The target is signal peptidase I from Mycoplasmopsis columboralis, or possibly one domain of it; enzymes of this family cut signal peptides from exported proteins.

Target sequence: MLPTFKNKENYLIWKTKNVSVGDVIVFSKSDHVVIKKIVAGPHDVIEISENKILVNSIDISEYFIFDNLKQDHLQIKVPEDKYFVLGTNLPKSIDSRSFGFLTQQDIIGKIMFKVS

The site is built mainly from target strands: Tyr11 to Lys15 form one edge and Val33 to Lys36 another, with Val26, Ile108, Phe113 and Lys114 nearby. Loop residues Lys8 to Asn10, Gly87, Thr88, Val115 and Ser116 complete it. The surface is largely greasy, with lysines at its margins.

The starting binder is a 64-residue minibinder.

Starting design: MIKVTIDGITFWVLSPDDKDVIEAEDEDGNPVRLYFLIDKDGDEFYLAPDYDQDVEFLALNSLN

Predicted structure:
Amino acid sequence: MLPTFKNKENYLIWKTKNVSVGDVIVFSKSDHVVIKKIVAGPHDVIEISENKILVNSIDISEYFIFDNLKQDHLQIKVPEDKYFVLGTNLPKSIDSRSFGFLTQQDIIGKIMFKVS
Amino acid sequence: MIKVTIDGITFWVLSPDDKDVIEAEDEDGNPVRLYFLIDKDGDEFYLAPDYDQDVEFLALNSLN
């Protein structure tokens, strides 16, 4: 299941803090506003390597691009009230692997479907 | 305040000028602008237009 933006890429974003794993969200980090996907939430265990991503032992690697990713193995339990985000293009993305967890305070909204 | 219809749904743009636009980055690091919208029920949204069409967005809203 790829959250792919299609042709005519106008997107509507709901301003809400009601977010779940799988949502593509808009958030603020270090005075930058960025868009990433929530891959793990409170109490989830995420494991990331150069060719695999597991969340609670479920393989979600097919949703990401690895393309010669240089990645130390990570295994992280997400704390209560926190979220772990990734970009789809792992080699080019700056995400929770670098800046850590998000809180609800960081979240601005979530992307809904594309609108015409 | 400008009235905008998107896919048959009415929204209101409070301020379409640069002062009220959020400058963001998509997951590839490309700049994208987020325009604040409110629907008829008071629910708050942002519109992220096609990057190549930011100027067109303002022109379309001037036809109200």
């Amino acid at each position: 299941m790829l959250p792919t933006f299609k042709n005519k890429e106008n997107y509507l974003i709901w301003k809400t803090k009601n977010v779940s794993v799988g949502d593509v969200i808009v958030f603020s980090k270090s005075d930058h506003v960025v868009i990433k996907k929530i891959v793990a939430g409170p109490h989830d265990v995420i494991e990331i390597s150069e060719n695999k991503i597991l969340v609670n032992s479920i393989d979600i690697s097919e949703y990401f691009i690895f393309d010669n990713l240089k990645q130390d193995h990570l295994q992280i339990k997400v704390p209560e009230d926190k979220y772990f985000v990734l970009g789809t293009n792992l080699p080019k993305s700056i995400d929770s692997r670098s800046f850590g967890f998000l809180t609800q305070q960081d979240i601005i909204g979530k992307i809904m479907f594309k609108v015409s | 305040m400008i009235k905008v219809t998107i896919d048959g749904i009415t929204f209101w743009v409070l301020s379409p000028d640069d002062k009220d636009v959020i400058e963001a980055e998509d997951e590839d690091g490309n700049p994208v602008r987020l325009y604040f919208l409110i629907d008829k029920d008071g629910d708050e949204f942002y519109l992220a237009p096609d990057y190549d069409q930011d100027v067109e967005f303002l022109a379309l809203n001037s036809l109200n």

In its modelled complex, binder strand 5 pairs with the first target edge: the backbones of Glu44, Tyr46 and Ala48 bond to those of target Lys15, Ile13 and Tyr11. Binder Glu25 pairs likewise with target Val33 and Ile35. Binder Phe45 lies on target Leu12, Ile13, Trp14 and Met112, while binder Glu27 bonds to target Lys36 and Thr88. All structures and rankings here are computed predictions, and no experiment has tested them.

The first mutant combines phenylalanine 11 to histidine with tyrosine 46 to aspartate, and it ranks worse than the current lead, the starting design. Phe11 rests on target Leu12, and Tyr46 covers target Ile13 and Lys15 besides its backbone pairing. The mutant has no reliable modelled placement, so its new contacts cannot be read. Replacing two aromatic side chains with more polar ones probably weakens the greasy contact, though the two effects are not separated.

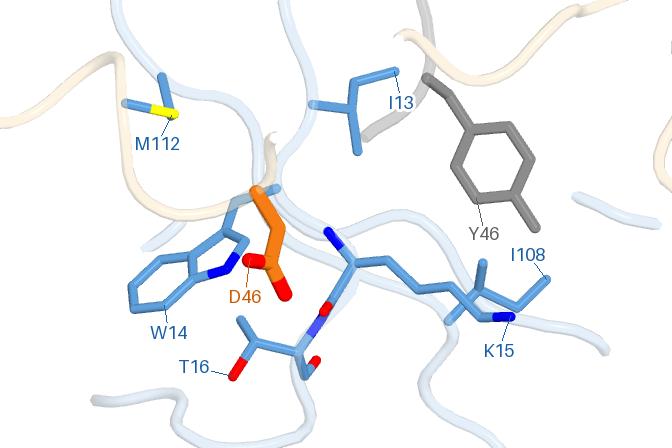
Tyrosine 46 to aspartate, laid onto the earlier design's pose, near target Ile13, Trp14 and Lys15; old side chain gray, new one orange, target residues blue. Here and below, any dashes link polar atoms that lie close in one sampled model; the text goes by what most predictions agree on, which may be fewer bonds.

The second mutant carries one mutation, proline 49 to leucine in strand 5, and ranks far better, becoming the current lead. Pro49 only grazes target Glu9 and Asn10, whereas Leu49 settles against Asn10. Elsewhere, Leu34 loses its contact with target Ile13, Phe45 loses Met112, and the Asp50 backbone loses its bond to Asn10. The listed contacts therefore do not account for so large a gain.

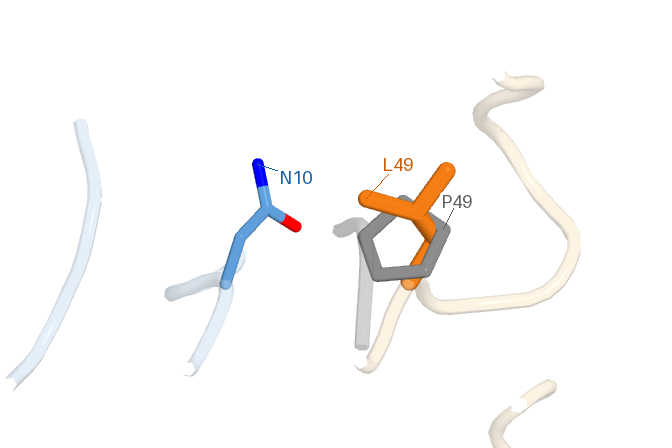
Proline 49 to leucine, beside target Asn10.

Next come glutamate 23 to aspartate and leucine 37 to glutamate, a pair that ranks far worse. Both original residues sit at the margin, Glu23 lightly touching target Val33 and Leu37 lightly touching target Leu12. The mutant's placement is not trustworthy. A charge brought near Leu12 may be part of the problem, but the pair cannot be divided.

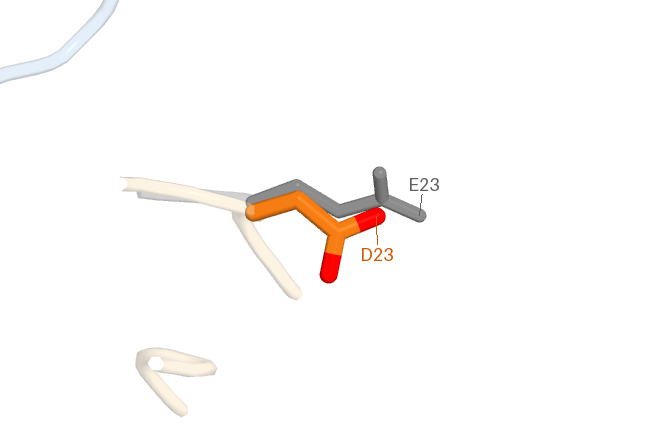
Glutamate 23 to aspartate, with no target residue close enough to be drawn.

A triple mutant follows, with glutamate 25 to threonine, tyrosine 46 to leucine and leucine 58 to isoleucine; it ranks far worse. Thr25 keeps the backbone pairing with target Val33 and Ile35, and residue 58 has no steady target contact in either form. Leu46 keeps its pairing with Ile13 and its packing on Ile13 and Lys15, but gives up target Ile108. The smaller, non-aromatic side chain may cover too little, although the other mutations could contribute.

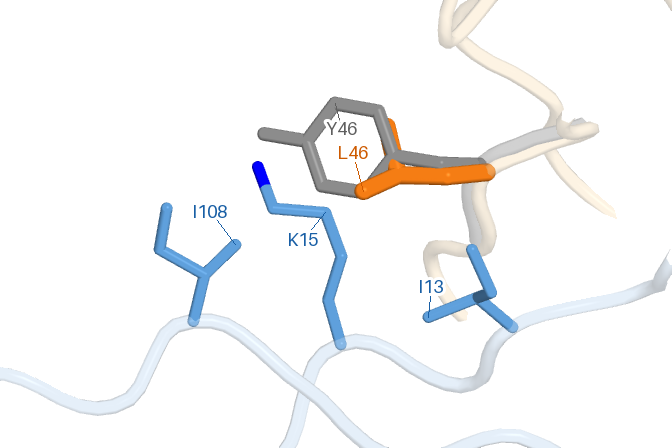
Tyrosine 46 to leucine, near target Ile13, Lys15 and Ile108.

Glutamate 27 to valine, glutamate 44 to aspartate and glutamine 53 to asparagine together rank far worse. Val27 gains backbone pairing with target Ile35 and packs on Ile35 and Lys36. Asn53 keeps the bond to target Asn10, adds one to the backbone of Lys6, and touches Phe5. Asp44 still pairs with and packs on target Lys15 but loses the salt bridge. Its shorter side chain may be what costs that bridge; whether this drives the result is unresolved.

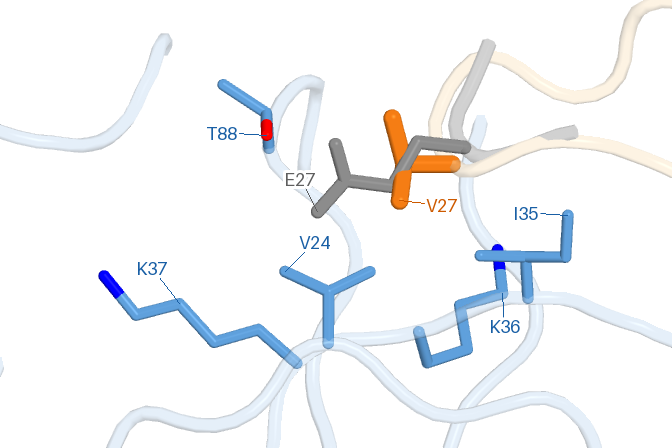
Glutamate 27 to valine, near target Ile35, Lys36 and Thr88.

In the following mutant, glutamate 25 to valine, alanine 48 to valine and glutamine 53 to lysine are joined, and the result ranks far worse. Before the change, Glu25 pairs with target Val33 and Ile35, Ala48 pairs with and packs on target Tyr11, and Gln53 bonds to target Asn10. Afterwards no dependable placement emerges. Extra bulk at position 48, close against Tyr11, is one possible cause among three mutations.

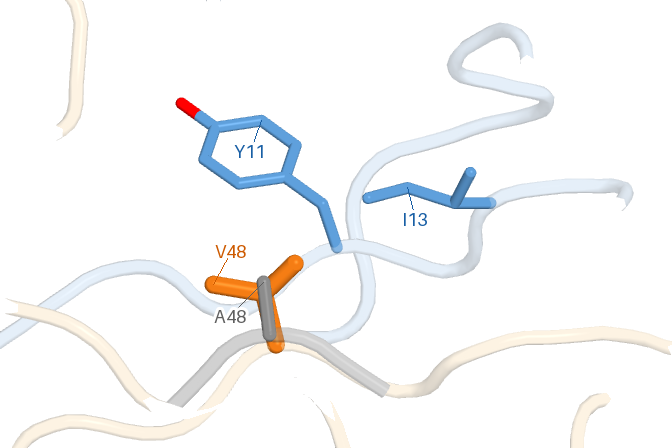
Alanine 48 to valine, near target Tyr11 and Ile13.

Alanine 24 to tyrosine plus glutamate 44 to isoleucine also ranks far worse. Ala24 is a small residue lying on target Val33; Glu44 pairs with target Lys15 and holds it in a salt bridge. The model cannot place the mutant with confidence. Isoleucine has no charge to offer Lys15, which probably hurts, but the bulky tyrosine may matter as much.

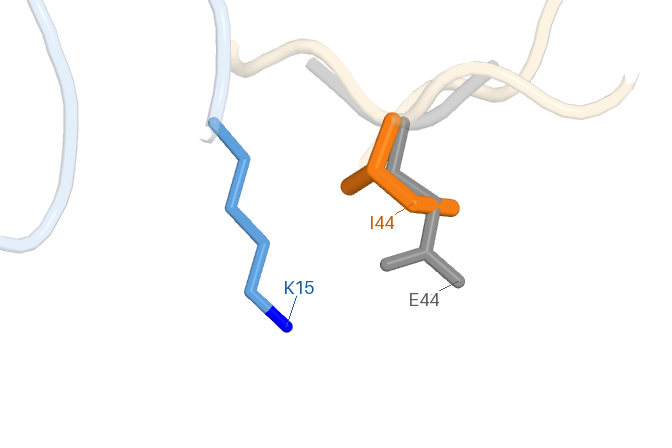
Glutamate 44 to isoleucine, beside target Lys15.

Three isoleucines enter at once in the next mutant, through aspartate 26 to isoleucine, phenylalanine 45 to isoleucine and tyrosine 46 to isoleucine, and it ranks far worse. Asp26 merely brushes target Ile35. Phe45 covers target Leu12, Ile13 and Trp14, and Tyr46 covers Ile13, Lys15 and Ile108. With no reliable pose, the likeliest reading is that isoleucine, though greasy, does not replace the broad aromatic rings.

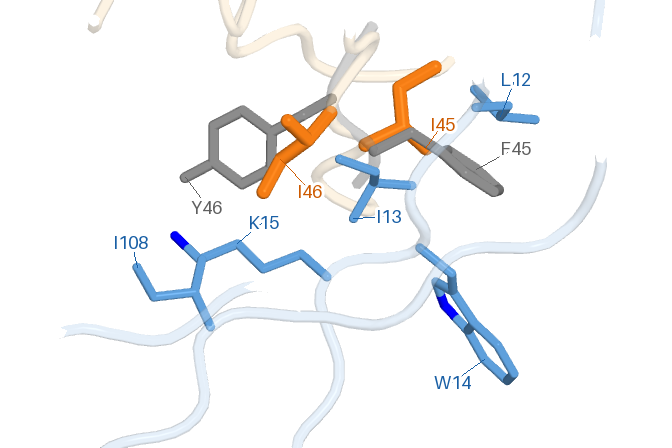
Phenylalanine 45 to isoleucine and tyrosine 46 to isoleucine, near target Leu12, Ile13, Trp14, Lys15 and Ile108.

Phenylalanine 45 to aspartate with alanine 48 to glutamate ranks far worse as well. These mutations put acids where Phe45 lies on target Leu12, Ile13 and Trp14 and where Ala48 sits against target Tyr11. Again the modelled placement is unreliable. Charge facing a greasy surface is a plausible reason, shared between the two positions.

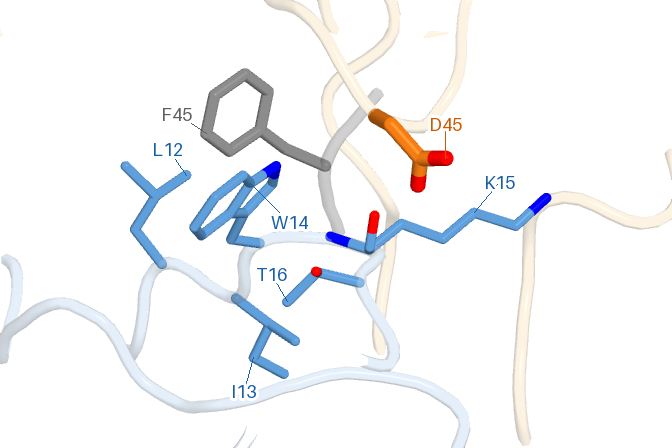
Phenylalanine 45 to aspartate, laid onto the earlier design's pose, near target Leu12, Ile13 and Trp14.

Leucine 49 to phenylalanine and aspartate 52 to glutamate make a mutant that ranks far worse. Phe49 still packs on target Asn10, as Leu49 does. Asp52 has a faint contact with target Phe5 that Glu52 lacks, and binder Asp7 loses its packing on target Phe113. These small differences do not explain the size of the drop.

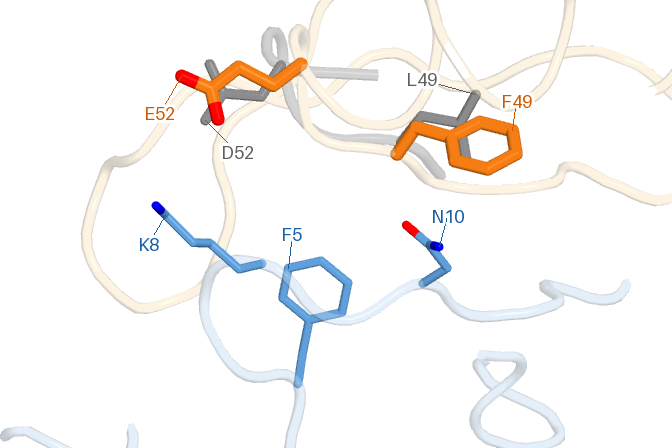
Leucine 49 to phenylalanine and aspartate 52 to glutamate, near target Phe5, Lys8 and Asn10.

Alanine 24 to tyrosine returns, now with leucine 47 to tyrosine, and the mutant ranks far worse. Ala24 lies on target Val33, while Leu47 lightly touches target Tyr11 and Val115. No confident placement results. Two large rings in place of smaller side chains may not fit, though neither is tested alone.

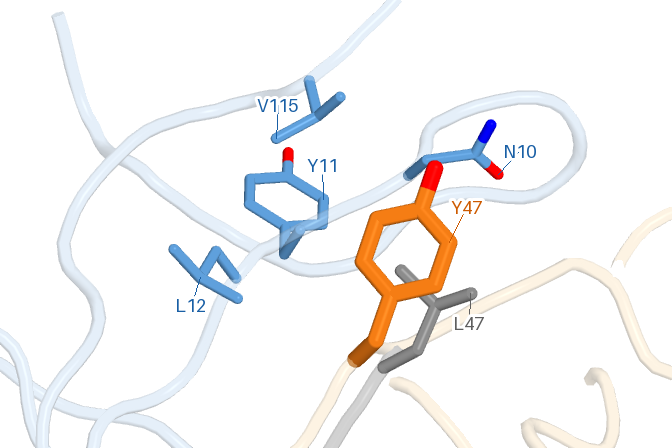
Leucine 47 to tyrosine, near target Asn10, Tyr11, Leu12 and Val115.

Aspartate 7 to arginine, phenylalanine 11 to tyrosine and valine 21 to alanine combine in a mutant that ranks far better and becomes the current lead. Arg7 keeps the packing on target Phe113 and adds a side-chain hydrogen bond to the backbone of target Lys114. Binder Tyr11 rests on target Leu12 just as Phe11 does, and residue 21 has no steady target contact. Binder Asn64 also gains backbone bonds to target Ser116. The longer, hydrogen-bonding arginine probably helps, but the gain belongs to the set.

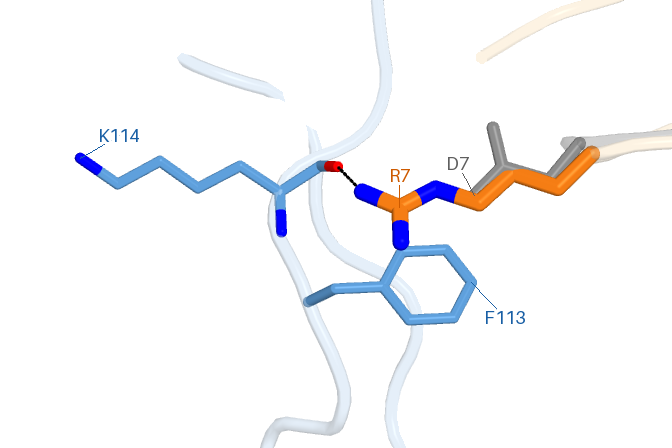
Aspartate 7 to arginine, near target Phe113 and Lys114.

Against this lead, phenylalanine 45 to histidine with leucine 63 to alanine ranks far worse. His45 still touches target Leu12, Ile13 and Trp14. Leu63, however, packs on target Val115 and Ser116, and Ala63 has no steady contact; the Asn64 bonds to Ser116 disappear too. Alanine is probably too small to hold this corner, while the more polar histidine may add to the loss.

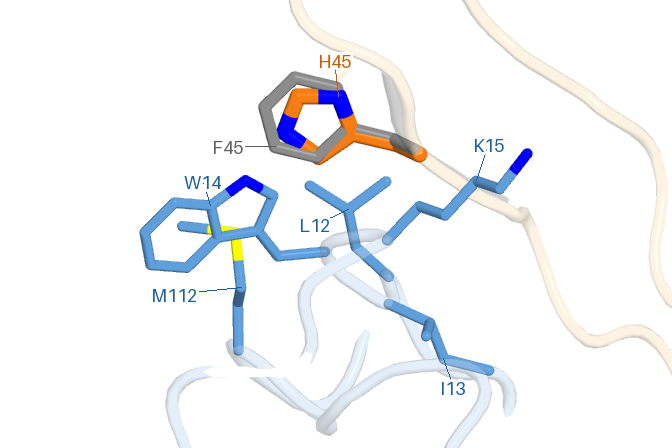
Phenylalanine 45 to histidine, near target Leu12, Ile13 and Trp14.

Leucine 47 to methionine and alanine 48 to aspartate give a mutant that ranks far worse, and the modelled pose shifts. Met47 packs on target Asn10 and Val115. Asp48 loses the backbone pairing with target Tyr11, bonding instead through its side chain to the Tyr11 backbone and through its own backbone to Asn10. Leu49 leaves Asn10, and Asn64 loses Ser116. New contacts from Glu27 to target Ile35 and Leu34 to target Val26 do not compensate. A charged residue in place of small Ala48 may disturb the strand pairing.

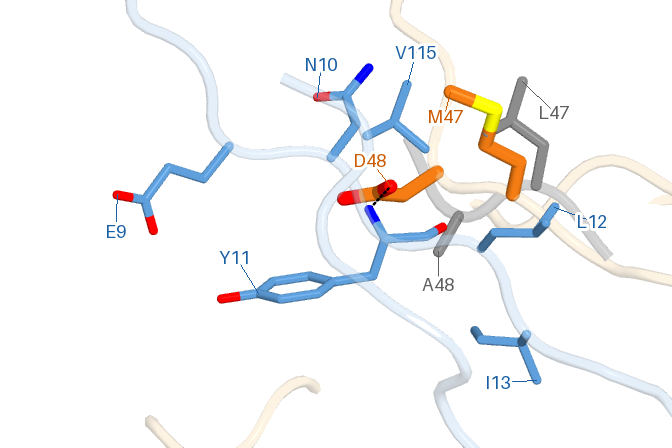
Leucine 47 to methionine and alanine 48 to aspartate, near target Asn10, Tyr11 and Val115.

Leucine 58 to isoleucine, alone this time, ranks about the same, and the current lead stays. Leu58, on the binder's helix, barely reaches target Asn10, and Ile58 has no steady contact. So little interface is involved that a neutral result is unsurprising.

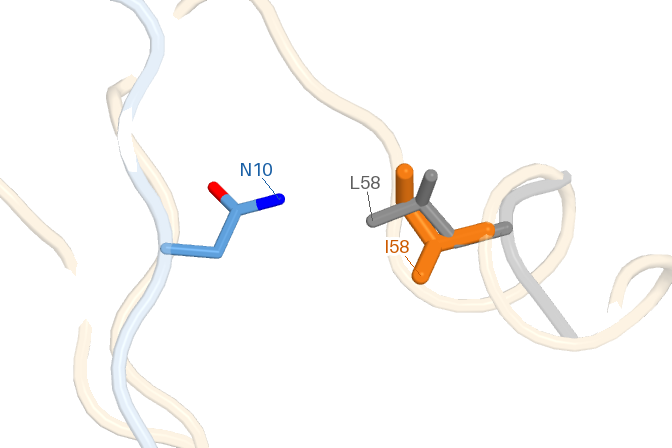
Leucine 58 to isoleucine, near target Asn10.

Tyrosine 11 to phenylalanine, glutamate 44 to arginine and leucine 58 to methionine rank far worse together. Phe11 keeps the contact with target Leu12, and Met58 has no steady contact. Arg44 retains the pairing with and packing on target Lys15, but the salt bridge is replaced by two like charges close together. That repulsion is the likeliest cause, though not an isolated one. One Asn64 bond to Ser116 is also lost.

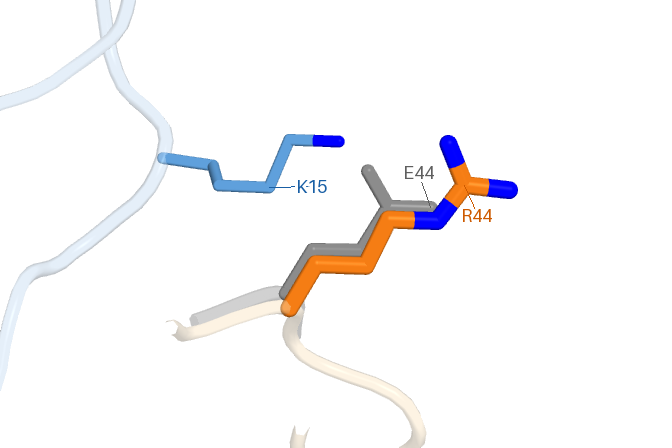
Glutamate 44 to arginine, beside target Lys15.

Glutamate 27 to aspartate with valine 32 to methionine ranks better and becomes the current lead. Asp27 keeps its hydrogen bonds to target Thr88 and its contact with Gly87, and forms a salt bridge with target Lys36. Val32 has no steady target contact, whereas Met32 packs on target Tyr11, probably because it is longer. The Asp50 backbone also bonds to target Asn10. Which mutation matters more is unknown.

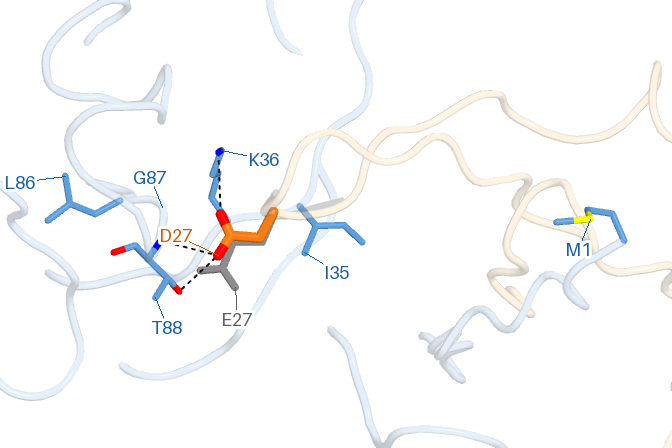
Glutamate 27 to aspartate, near target Lys36, Gly87 and Thr88.

The last mutant tests leucine 49 to phenylalanine by itself, and it ranks worse. Phe49 packs on target Asn10 as Leu49 does, and Gln53 gains a bond to Asn10, but the Asp50 backbone loses its own. The larger ring may sit less easily here.

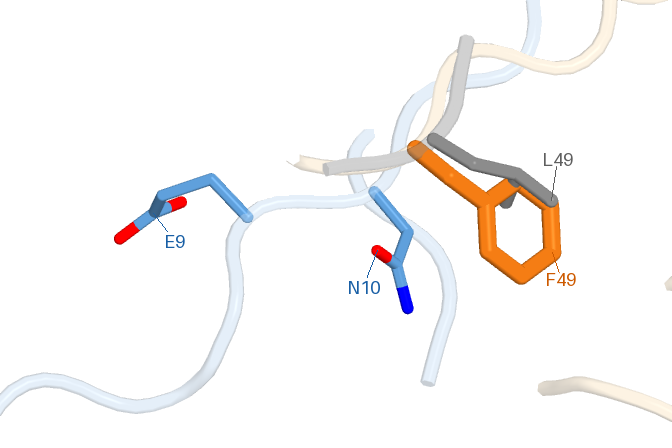
Leucine 49 to phenylalanine, near target Glu9 and Asn10.

The overall best is therefore the lead carrying aspartate 27 and methionine 32, which ranks far better than the starting design and has a confidently predicted interface.

Final design: MIKVTIRGITYWVLSPDDKDAIEAEDDDGNPMRLYFLIDKDGDEFYLALDYDQDVEFLALNSLN

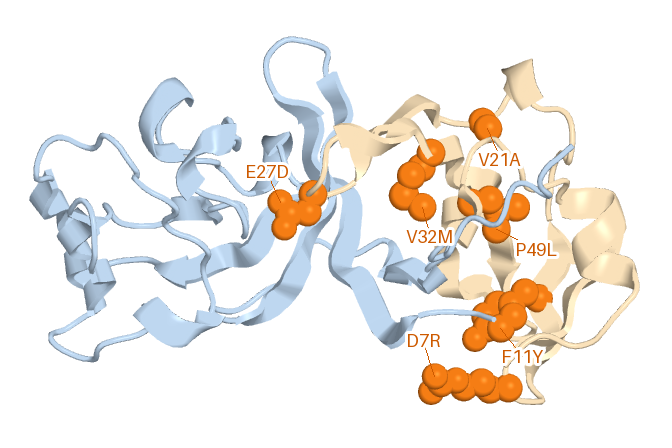
The whole final complex, target pale blue and binder pale orange, with side chains that differ from the start as orange spheres.

The predictions favor a binder whose strand 5 pairs with target Tyr11 to Lys15. Position 45 appears to want phenylalanine, over target Leu12, Ile13 and Trp14, and position 46 tyrosine; every replacement there ranks worse, though always alongside other mutations. Position 44 favors glutamate, whose charge and length suit target Lys15. Position 48 favors small alanine, since valine and acids all appear in poorly ranked mutants. At position 49, leucine is preferred to both proline and phenylalanine in single-mutation tests. Around this core, the lead uses an acid at position 27 near target Lys36 and Thr88, arginine at position 7 near Phe113 and Lys114, methionine at position 32 against Tyr11, and leucine at position 63 by Val115 and Ser116; support for these four comes only from combined mutations. What to avoid, on the same evidence, is charge against the greasy strand, positive charge beside Lys15, and bulk at positions 24 and 48.